Student: The target is a bacterial DUF3820 family protein: MSHDTFNPCIESFGDPGELLELATARMPFGKYQGSLLIDLPEPYVVWFANNGFPDGKLGMMLQTVHTIKVNGLEYLFEPLRKWKG

The starting binder is an antibody Fv: VH: QVQLVQSGAEVKKPGASVKVSCKASGYSLSTSNTNWMRQAPGQGLEWMGWISLYLSKTTYADKFQGRVTFTLDTSISTAYMELSRLRSDDTAVYYCARGTGRDSEGDQAKWGQGTLVTVSS VL: DVVMTQSPLSLPVTLGQPASISCRSSQSLVDSYGLIFLHWYLQKPGQSPQLLIYLNSDRAWGVPDRFSGSGSGTDFTLKISRVEAEDVGVYYCMQLLGGLKTFGQGTKLEIK

Folding the sequences together gives this model.
Amino acid sequence: MSHDTFNPCIESFGDPGELLELATARMPFGKYQGSLLIDLPEPYVVWFANNGFPDGKLGMMLQTVHTIKVNGLEYLFEPLRKWKG
Amino acid sequence: QVQLVQSGAEVKKPGASVKVSCKASGYSLSTSNTNWMRQAPGQGLEWMGWISLYLSKTTYADKFQGRVTFTLDTSISTAYMELSRLRSDDTAVYYCARGTGRDSEGDQAKWGQGTLVTVSS
Amino acid sequence: DVVMTQSPLSLPVTLGQPASISCRSSQSLVDSYGLIFLHWYLQKPGQSPQLLIYLNSDRAWGVPDRFSGSGSGTDFTLKISRVEAEDVGVYYCMQLLGGLKTFGQGTKLEIK
Repeated sequence: MSHDTFNPCIESFGDPGELLELATARMPFGKYQGSLLIDLPEPYVVWFANNGFPDGKLGMMLQTVHTIKVNGLEYLFEPLRKWKG
Repeated sequence: QVQLVQSGAEVKKPGASVKVSCKASGYSLSTSNTNWMRQAPGQGLEWMGWISLYLSKTTYADKFQGRVTFTLDTSISTAYMELSRLRSDDTAVYYCARGTGRDSEGDQAKWGQGTLVTVSS
Repeated sequence: DVVMTQSPLSLPVTLGQPASISCRSSQSLVDSYGLIFLHWYLQKPGQSPQLLIYLNSDRAWGVPDRFSGSGSGTDFTLKISRVEAEDVGVYYCMQLLGGLKTFGQGTKLEIK
């Protein structure tokens, strides 16, 4: 059970709809309001991890972004960045 | 809503230990850190450290290293701080706190109500 | 250890007037990405502390816009544009660079 990060949302990486939602969600407040969650600076996301994530879906998405960034998995978003809706 | 309710005031003799509980509701201890602070009478705030289940990490401020232990019991949503080998200058109000900034639904950083620990011979 | 120094330690203010509280750190609180690891708290009489400003410039939920934080490097300021009676209490800055946290000594704001 021991590891550096526990994130129950990590399992959704294979679901295209959930990856797209994650890749298109925007920060609703703070100094990066309006930025894509996947574009948030890693230290900002790490700050949430050190203090606590928001409750609800935003918090779940930020946890997933945190896991992706600290494990060097940002390449998972590259196909979605090329997507034009 | 987010709430942290701490155990009641304690009177201890020098050399004893105290264990303060902090029951969290409205959020999960697995997704937020628990910080511990204290405030001696008439004095400012002093950070003691924090524990994170999410990060599997516990940090103690140097001043308390070796005397303080933080634990969690997630089955009852409760964090604990135990301070050993008490001395009179450990008399203070002890606080637990959840730390987040603003969020979209109004969640915010929340502190418990405080637990007075008095150490006297 | 990072030392945090507040000034003034006592701040009497007339209702409706602005107030300014300074906080200085012994080392820079700005990381290589430009994030500023400083929070401001208010402890009203008889209450637990409450977060006002996080990461130097972002207001916590429910904090009125008359409160603002500014500064960079080692020098930081909390401003209250118009002091109200409910603003009475002790204000603390706190650094959190590197995962360790240190409070300033506090500034007691009073209505004169």

How does it sit on the target?

Tutor: Every structure and binding effect here is a computed estimate that experiments would have to confirm. HC and LC mark the binder's heavy and light chains, numbered sequentially along each chain.

LC F37, H39, Y54 and L55 surround target W47, on a helix. LC Y33 and L35 cover nearby target P43, and LC D58 forms a salt bridge with target K31. HC Y54 lies against target A49, F53, Q63 and H66. HC T31, N33 and G99 hydrogen-bond to the target backbone between N50 and F53, while HC R98 pairs with target D55.

Student: Does HC G101V/LC K101R sacrifice binding strength?

Tutor: No, predicted strength improves greatly, and this design becomes the running best. Glycine only grazes target W47, whereas HC V101 has a nonpolar side chain to set against the ring. LC R101 hydrogen-bonds to target N51, which the lysine hardly reaches. HC N33 and T100 also gain bonds to the target backbone. Both substitutions plausibly help, but their shares can't be separated.

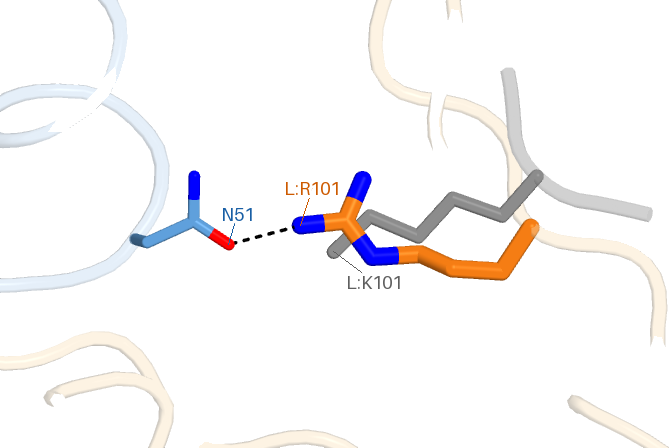
LC K101R beside target N51, with the old side chain gray, the new one orange and the target blue. These views use one predicted model apiece and draw its polar contacts as dashes; the text follows the consensus of the predictions, so the two can differ.

Student: True or false: relative to the running best, HC Q108M/LC D58E would favor binding.

Tutor: False; it is predicted to disfavor binding heavily. HC Q108 has no stable contact, but LC D58 rests on target G30 and bonds to the K31 backbone. Glutamate may be too long for that fit, though the variant has no reliable placement to inspect.

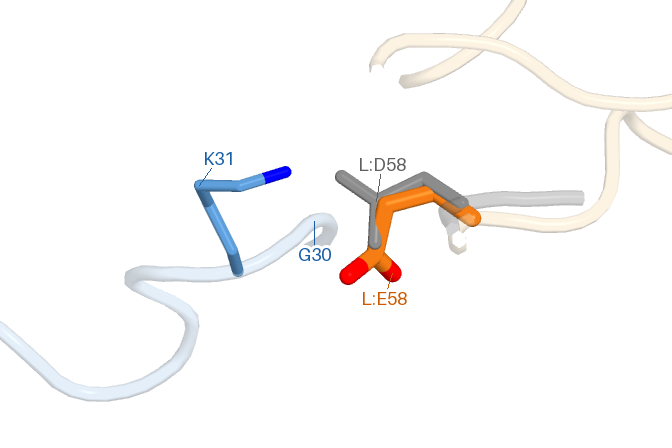
LC D58E, overlaid on the earlier pose, beside target G30 and K31.

Student: How would binding shift if the binder took on HC T100V/LC D58N?

Tutor: It is expected to weaken sharply. Valine lacks the hydroxyl with which HC T100 bonds to the target F53 backbone, and asparagine removes a negative charge near target K31. Either could matter, but the modelled complex is too uncertain to tell.

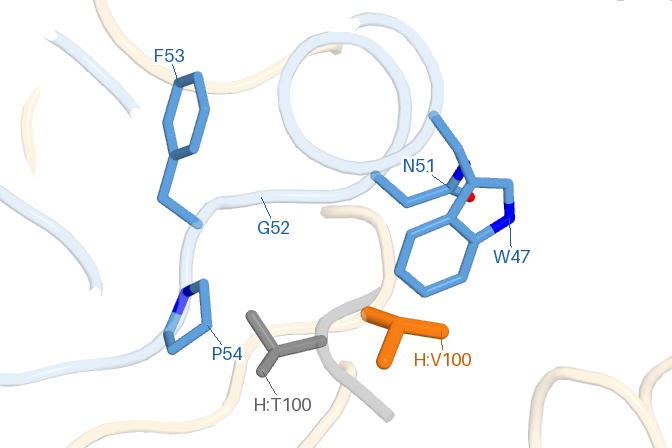
HC T100V with target W47, N51, G52, F53 and P54.

Student: In short, what is the expected effect of LC L55Q/R101N?

Tutor: It is expected to diminish binding greatly. LC L55 sits against target Y44 and W47, an aromatic surface that probably suits leucine better than polar glutamine. Asparagine may also be too short to keep LC R101's bond to target N51. No dependable pose is available to check either idea.

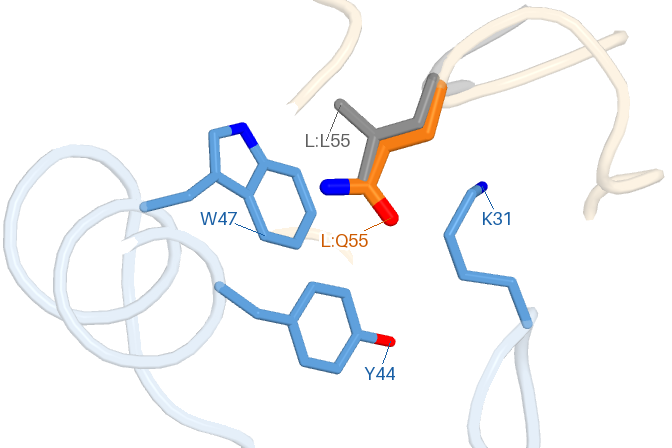
LC L55Q, overlaid on the earlier pose, with target K31, Y44 and W47.

Student: Weaker or stronger: the binder with HC Y27K/LC D58E?

Tutor: Much weaker, by prediction. LC E58 loses aspartate's bond to the target K31 backbone and only brushes G30, while HC K27 gives up tyrosine's faint touch on target D55. HC T31 and N33 lose backbone bonds too, although HC S32 and Y54 gain hydrogen bonds. Both designs with LC E58 fare badly, which casts suspicion on it without isolating it.

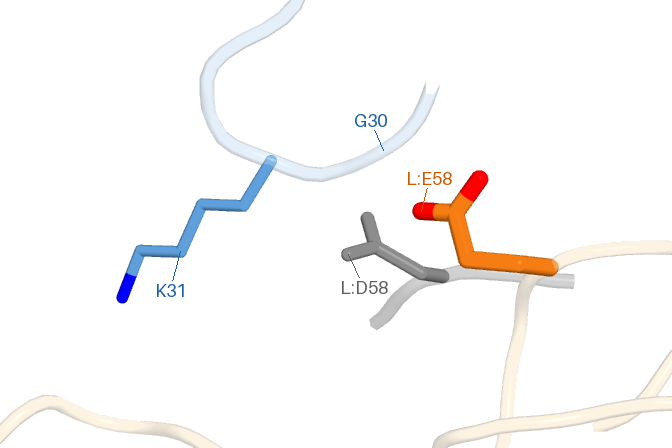
LC D58E beside target G30 and K31.

Student: With HC T31I/R98H, would the binder hold the target more firmly?

Tutor: No, less firmly in the model. Histidine, shorter and mostly neutral, loses arginine's salt bridge to target D55. HC I31 lacks threonine's backbone bond to target F53, and HC N33's bonds to target N50 and N51 also go, suggesting that the whole loop sits differently.

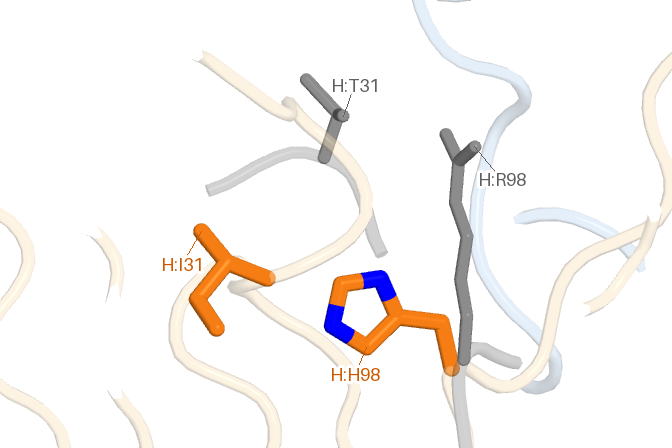
HC T31I/R98H, with the old binder overlaid on the new pose and no target residue close enough to draw.

Student: Does HC N33D/V101I sacrifice binding strength?

Tutor: Yes, a great deal of predicted strength is sacrificed, and no clear binding arrangement emerges. HC N33 bonds to the backbone of target N50, and aspartate's side chain cannot donate a hydrogen bond as an amide can. Isoleucine might also crowd target W47 where valine fits.

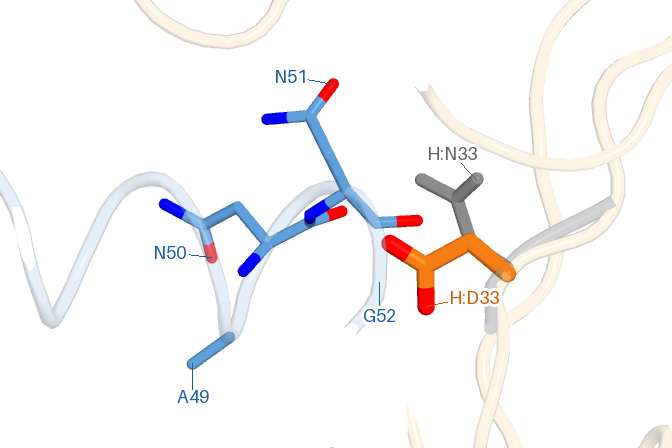
HC N33D, overlaid on the earlier pose, with target A49, N50, N51 and G52.

Student: True or false: HC T100V/S104Y would favor binding over the running best.

Tutor: False; computed binding is far worse. HC V100 spreads its contact from target G52 to F53 and P54 but loses the bond to the F53 backbone. HC Y104 keeps serine's contact with target P28 and adds target L58, while LC L96 settles against target W47. The extra packing may not repay the lost hydrogen bond, or the tyrosine may carry its own cost.

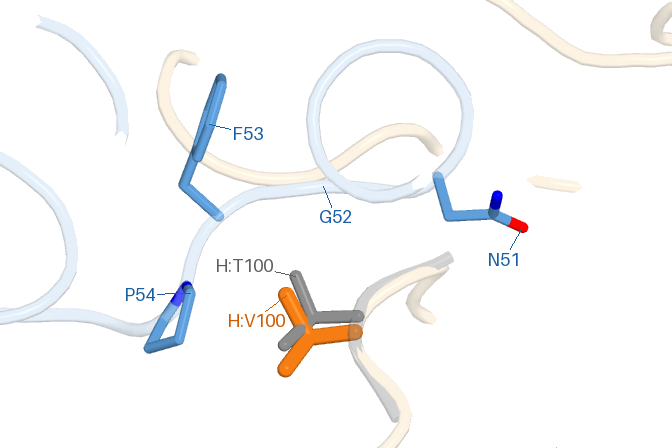
HC T100V with target N51, G52, F53 and P54.

Student: How would binding shift with HC T100I/Q108H?

Tutor: It would likely weaken, according to the prediction. HC H108 gains a bond to target D55 that glutamine lacks. However, HC I100 lies on target F53 and P54 without threonine's hydrogen bond, and LC Y54 loses its contact with target W47. Again, nonpolar bulk seems a poor replacement for that hydroxyl.

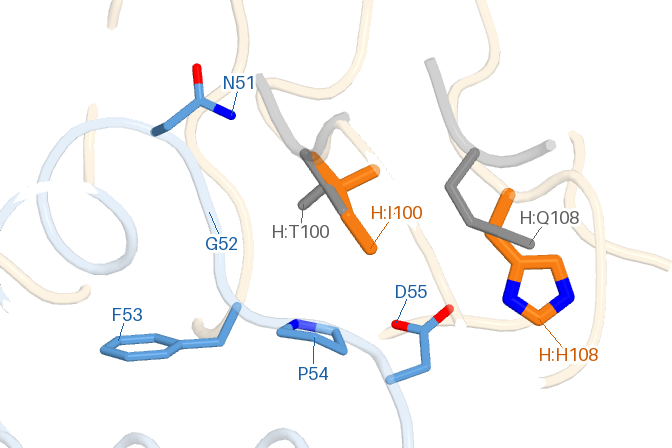
HC T100I/Q108H along target residues N51 to D55.

Student: Briefly, what should HC Y27S/LC Y54H do to binding?

Tutor: It is expected to diminish it severely, leaving the binder's position uncertain. HC Y27 only skims target D55, whereas LC Y54, a framework residue, helps enclose target W47. A smaller, more polar histidine may cover that ring poorly, though losing HC Y27 could also unsettle its own loop.

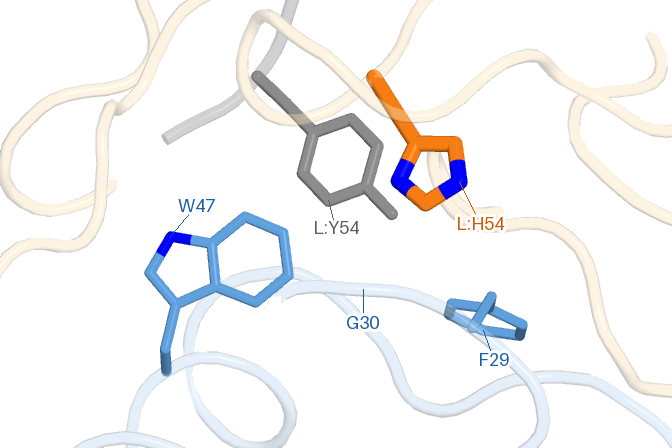
LC Y54H with target F29, G30 and W47.

Student: Weaker or stronger: the binder with LC D58W/L96F?

Tutor: Far weaker, as modelled. Tryptophan replaces the small acid fitted against target G30 and K31, and phenylalanine adds bulk where LC L96 lightly meets target W47 and N51. Crowding is plausible at either site, but there is no trustworthy structure to show it.

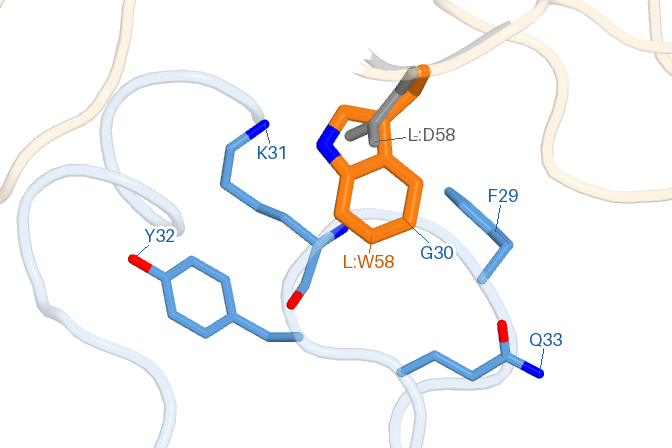
LC D58W, overlaid on the earlier pose, along target residues F29 to Q33.

Student: Would HC R102I/LC R101S give a firmer hold?

Tutor: No, the predicted hold is less firm. HC R102 leans on target F29, while isoleucine only grazes F29 and P54. Serine at LC 101 loses arginine's bond to target N51, presumably for lack of reach. Added packing by LC L35 and H39 apparently doesn't compensate.

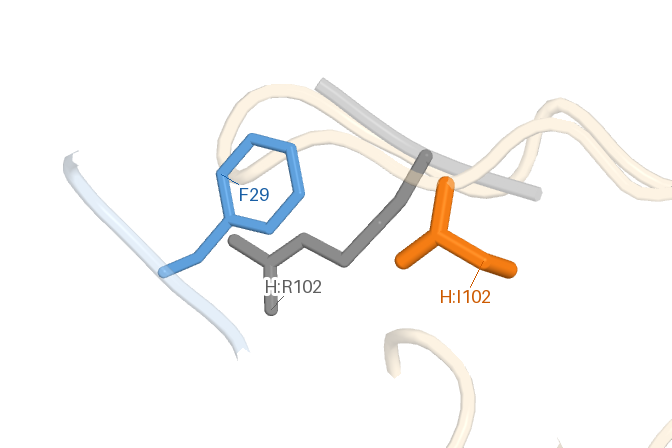
HC R102I beside target F29.

Student: Does HC R102Q/LC L55T sacrifice binding strength?

Tutor: Yes, computed strength falls steeply, with no settled pose. The substitutions alter HC R102, which meets target F29, and LC L55, which meets target Y44 and W47. Short, polar threonine probably covers those last two rings poorly, although its effect isn't isolated.

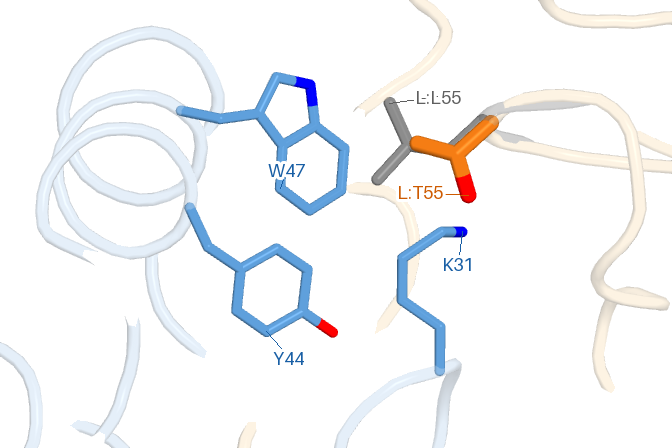
LC L55T, overlaid on the earlier pose, with target K31, Y44 and W47.

Student: True or false: relative to the running best, HC R98K/Q108N would favor binding.

Tutor: False; predicted binding is about the same, so the pair isn't carried forward. Lysine keeps the positive charge and the salt bridge to target D55. HC N108 adds a hydrogen bond to that same residue, without an evident net benefit.

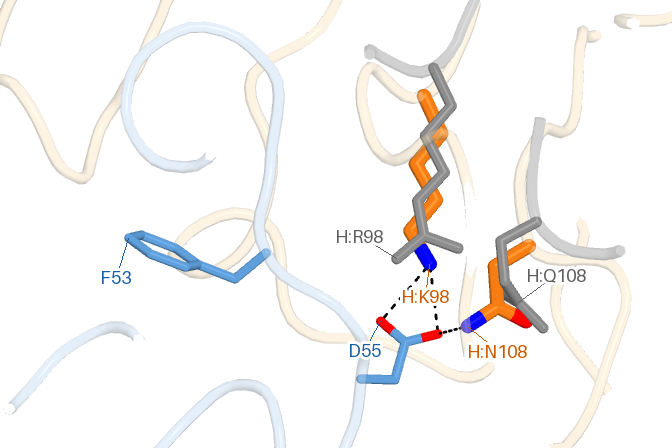
HC R98K/Q108N with target F53 and D55.

Student: How would binding shift if the binder took on HC S104I/LC Y54L?

Tutor: It is expected to weaken greatly. Isoleucine enlarges the small serine lying on target P28, and leucine removes an aromatic partner of target W47. The complex can't be placed with confidence, but the result fits a preference for a small residue at HC 104, tyrosine at LC 54, or both.

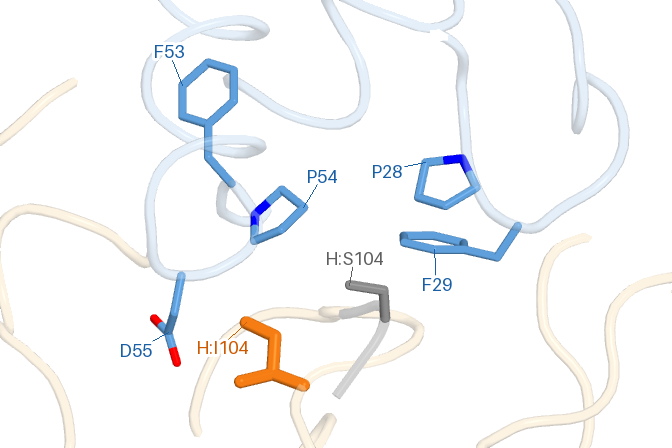
HC S104I, overlaid on the earlier pose, with target P28, F29, F53, P54 and D55.

Student: What is the expected effect of LC Y33V/L96D?

Tutor: It is expected to enhance binding, and the pair joins HC G101V/LC K101R in the running best. LC V33 keeps tyrosine's contact with target P43 using a smaller side chain. LC D96 turns leucine's marginal touch into a hydrogen bond with target W47, presumably at the ring NH. HC N33, G99 and T100 also gain bonds to the target backbone, so better overall seating may contribute.

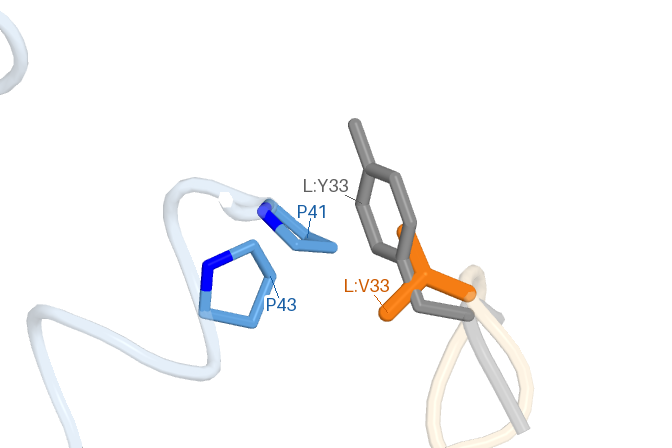
LC Y33V beside target P41 and P43.

Student: Weaker or stronger: the binder with HC G26Y/R102G?

Tutor: Stronger in the prediction, making this the running best. The direct contacts don't explain it: HC 26 only skims target D55 before and after, and glycine gives up most of arginine's contact with target F29. Elsewhere, HC T31 and D107 gain bonds to target D55, and HC D107 meets target P54, while HC N33 and G99 lose some contact. Glycine may let its loop rearrange, but the tyrosine could contribute too.

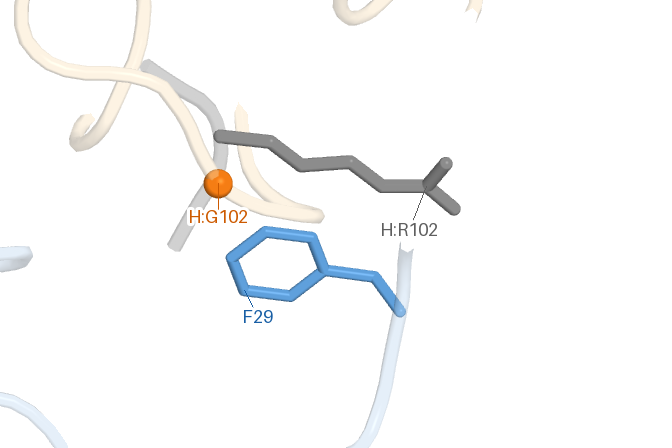
HC R102G beside target F29.

Student: With LC L35M/L55Y, would the binder hold on more firmly?

Tutor: No, far less firmly by the computed estimate. LC L35 nestles among target K31, Y32, P43 and Y44, while LC L55 lies on target Y44 and W47 and bonds through its backbone to target K31. Longer methionine and bulkier tyrosine may not fit these spaces, though no convincing pose confirms that.

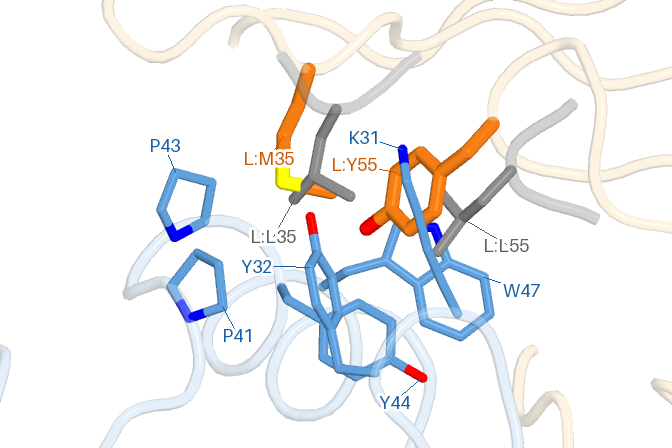
LC L35M/L55Y with target K31, Y32, P41, P43, Y44 and W47.

Student: Which design comes out best overall?

Tutor: The one carrying HC G26Y/G101V/R102G and LC Y33V/L96D/K101R. It is predicted to bind far better than the start, with a confidently modelled interface.

Its sequence is: VH: QVQLVQSGAEVKKPGASVKVSCKASYYSLSTSNTNWMRQAPGQGLEWMGWISLYLSKTTYADKFQGRVTFTLDTSISTAYMELSRLRSDDTAVYYCARGTVGDSEGDQAKWGQGTLVTVSS VL: DVVMTQSPLSLPVTLGQPASISCRSSQSLVDSVGLIFLHWYLQKPGQSPQLLIYLNSDRAWGVPDRFSGSGSGTDFTLKISRVEAEDVGVYYCMQDLGGLRTFGQGTKLEIK

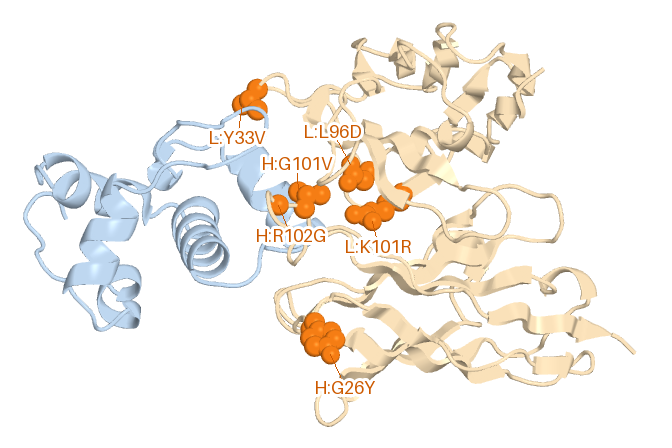
The whole final complex, with the target pale blue, the binder pale orange and the side chains that differ from the start as orange spheres.

Student: What does this target want from a binder?

Tutor: Since substitutions come in pairs, preferences at single positions are inferences. The predictions favor enclosing target W47 with aromatic and compact nonpolar side chains, namely LC F37, H39, Y54 and L55 and HC V101, plus a hydrogen-bond acceptor at LC D96. Beside them, aliphatic LC V33 and L35 cover the patch around target P43, and aromatic HC Y54 spans target A49, F53, Q63 and H66.

They also favor polar groups with the proper reach: aspartate at LC 58 for target K31, arginine at LC 101 for target N51, and asparagine at HC 33 and threonine at HC 31 for the target backbone. Threonine is favored at HC 100 as well, although the best design shows it only resting on target G52. Target D55 takes varied polar partners, with arginine or lysine at HC 98 in earlier designs and HC T31 and D107 in the best.

Designs fare worse in the predictions when they lengthen or neutralize LC D58, put polar or bulky residues at LC 55, replace LC Y54, shorten LC R101, enlarge HC S104 or remove the hydroxyl of HC T100. Avoid trading a well-placed hydrogen bond for extra packing, since here more contact alone does not mean better predicted binding.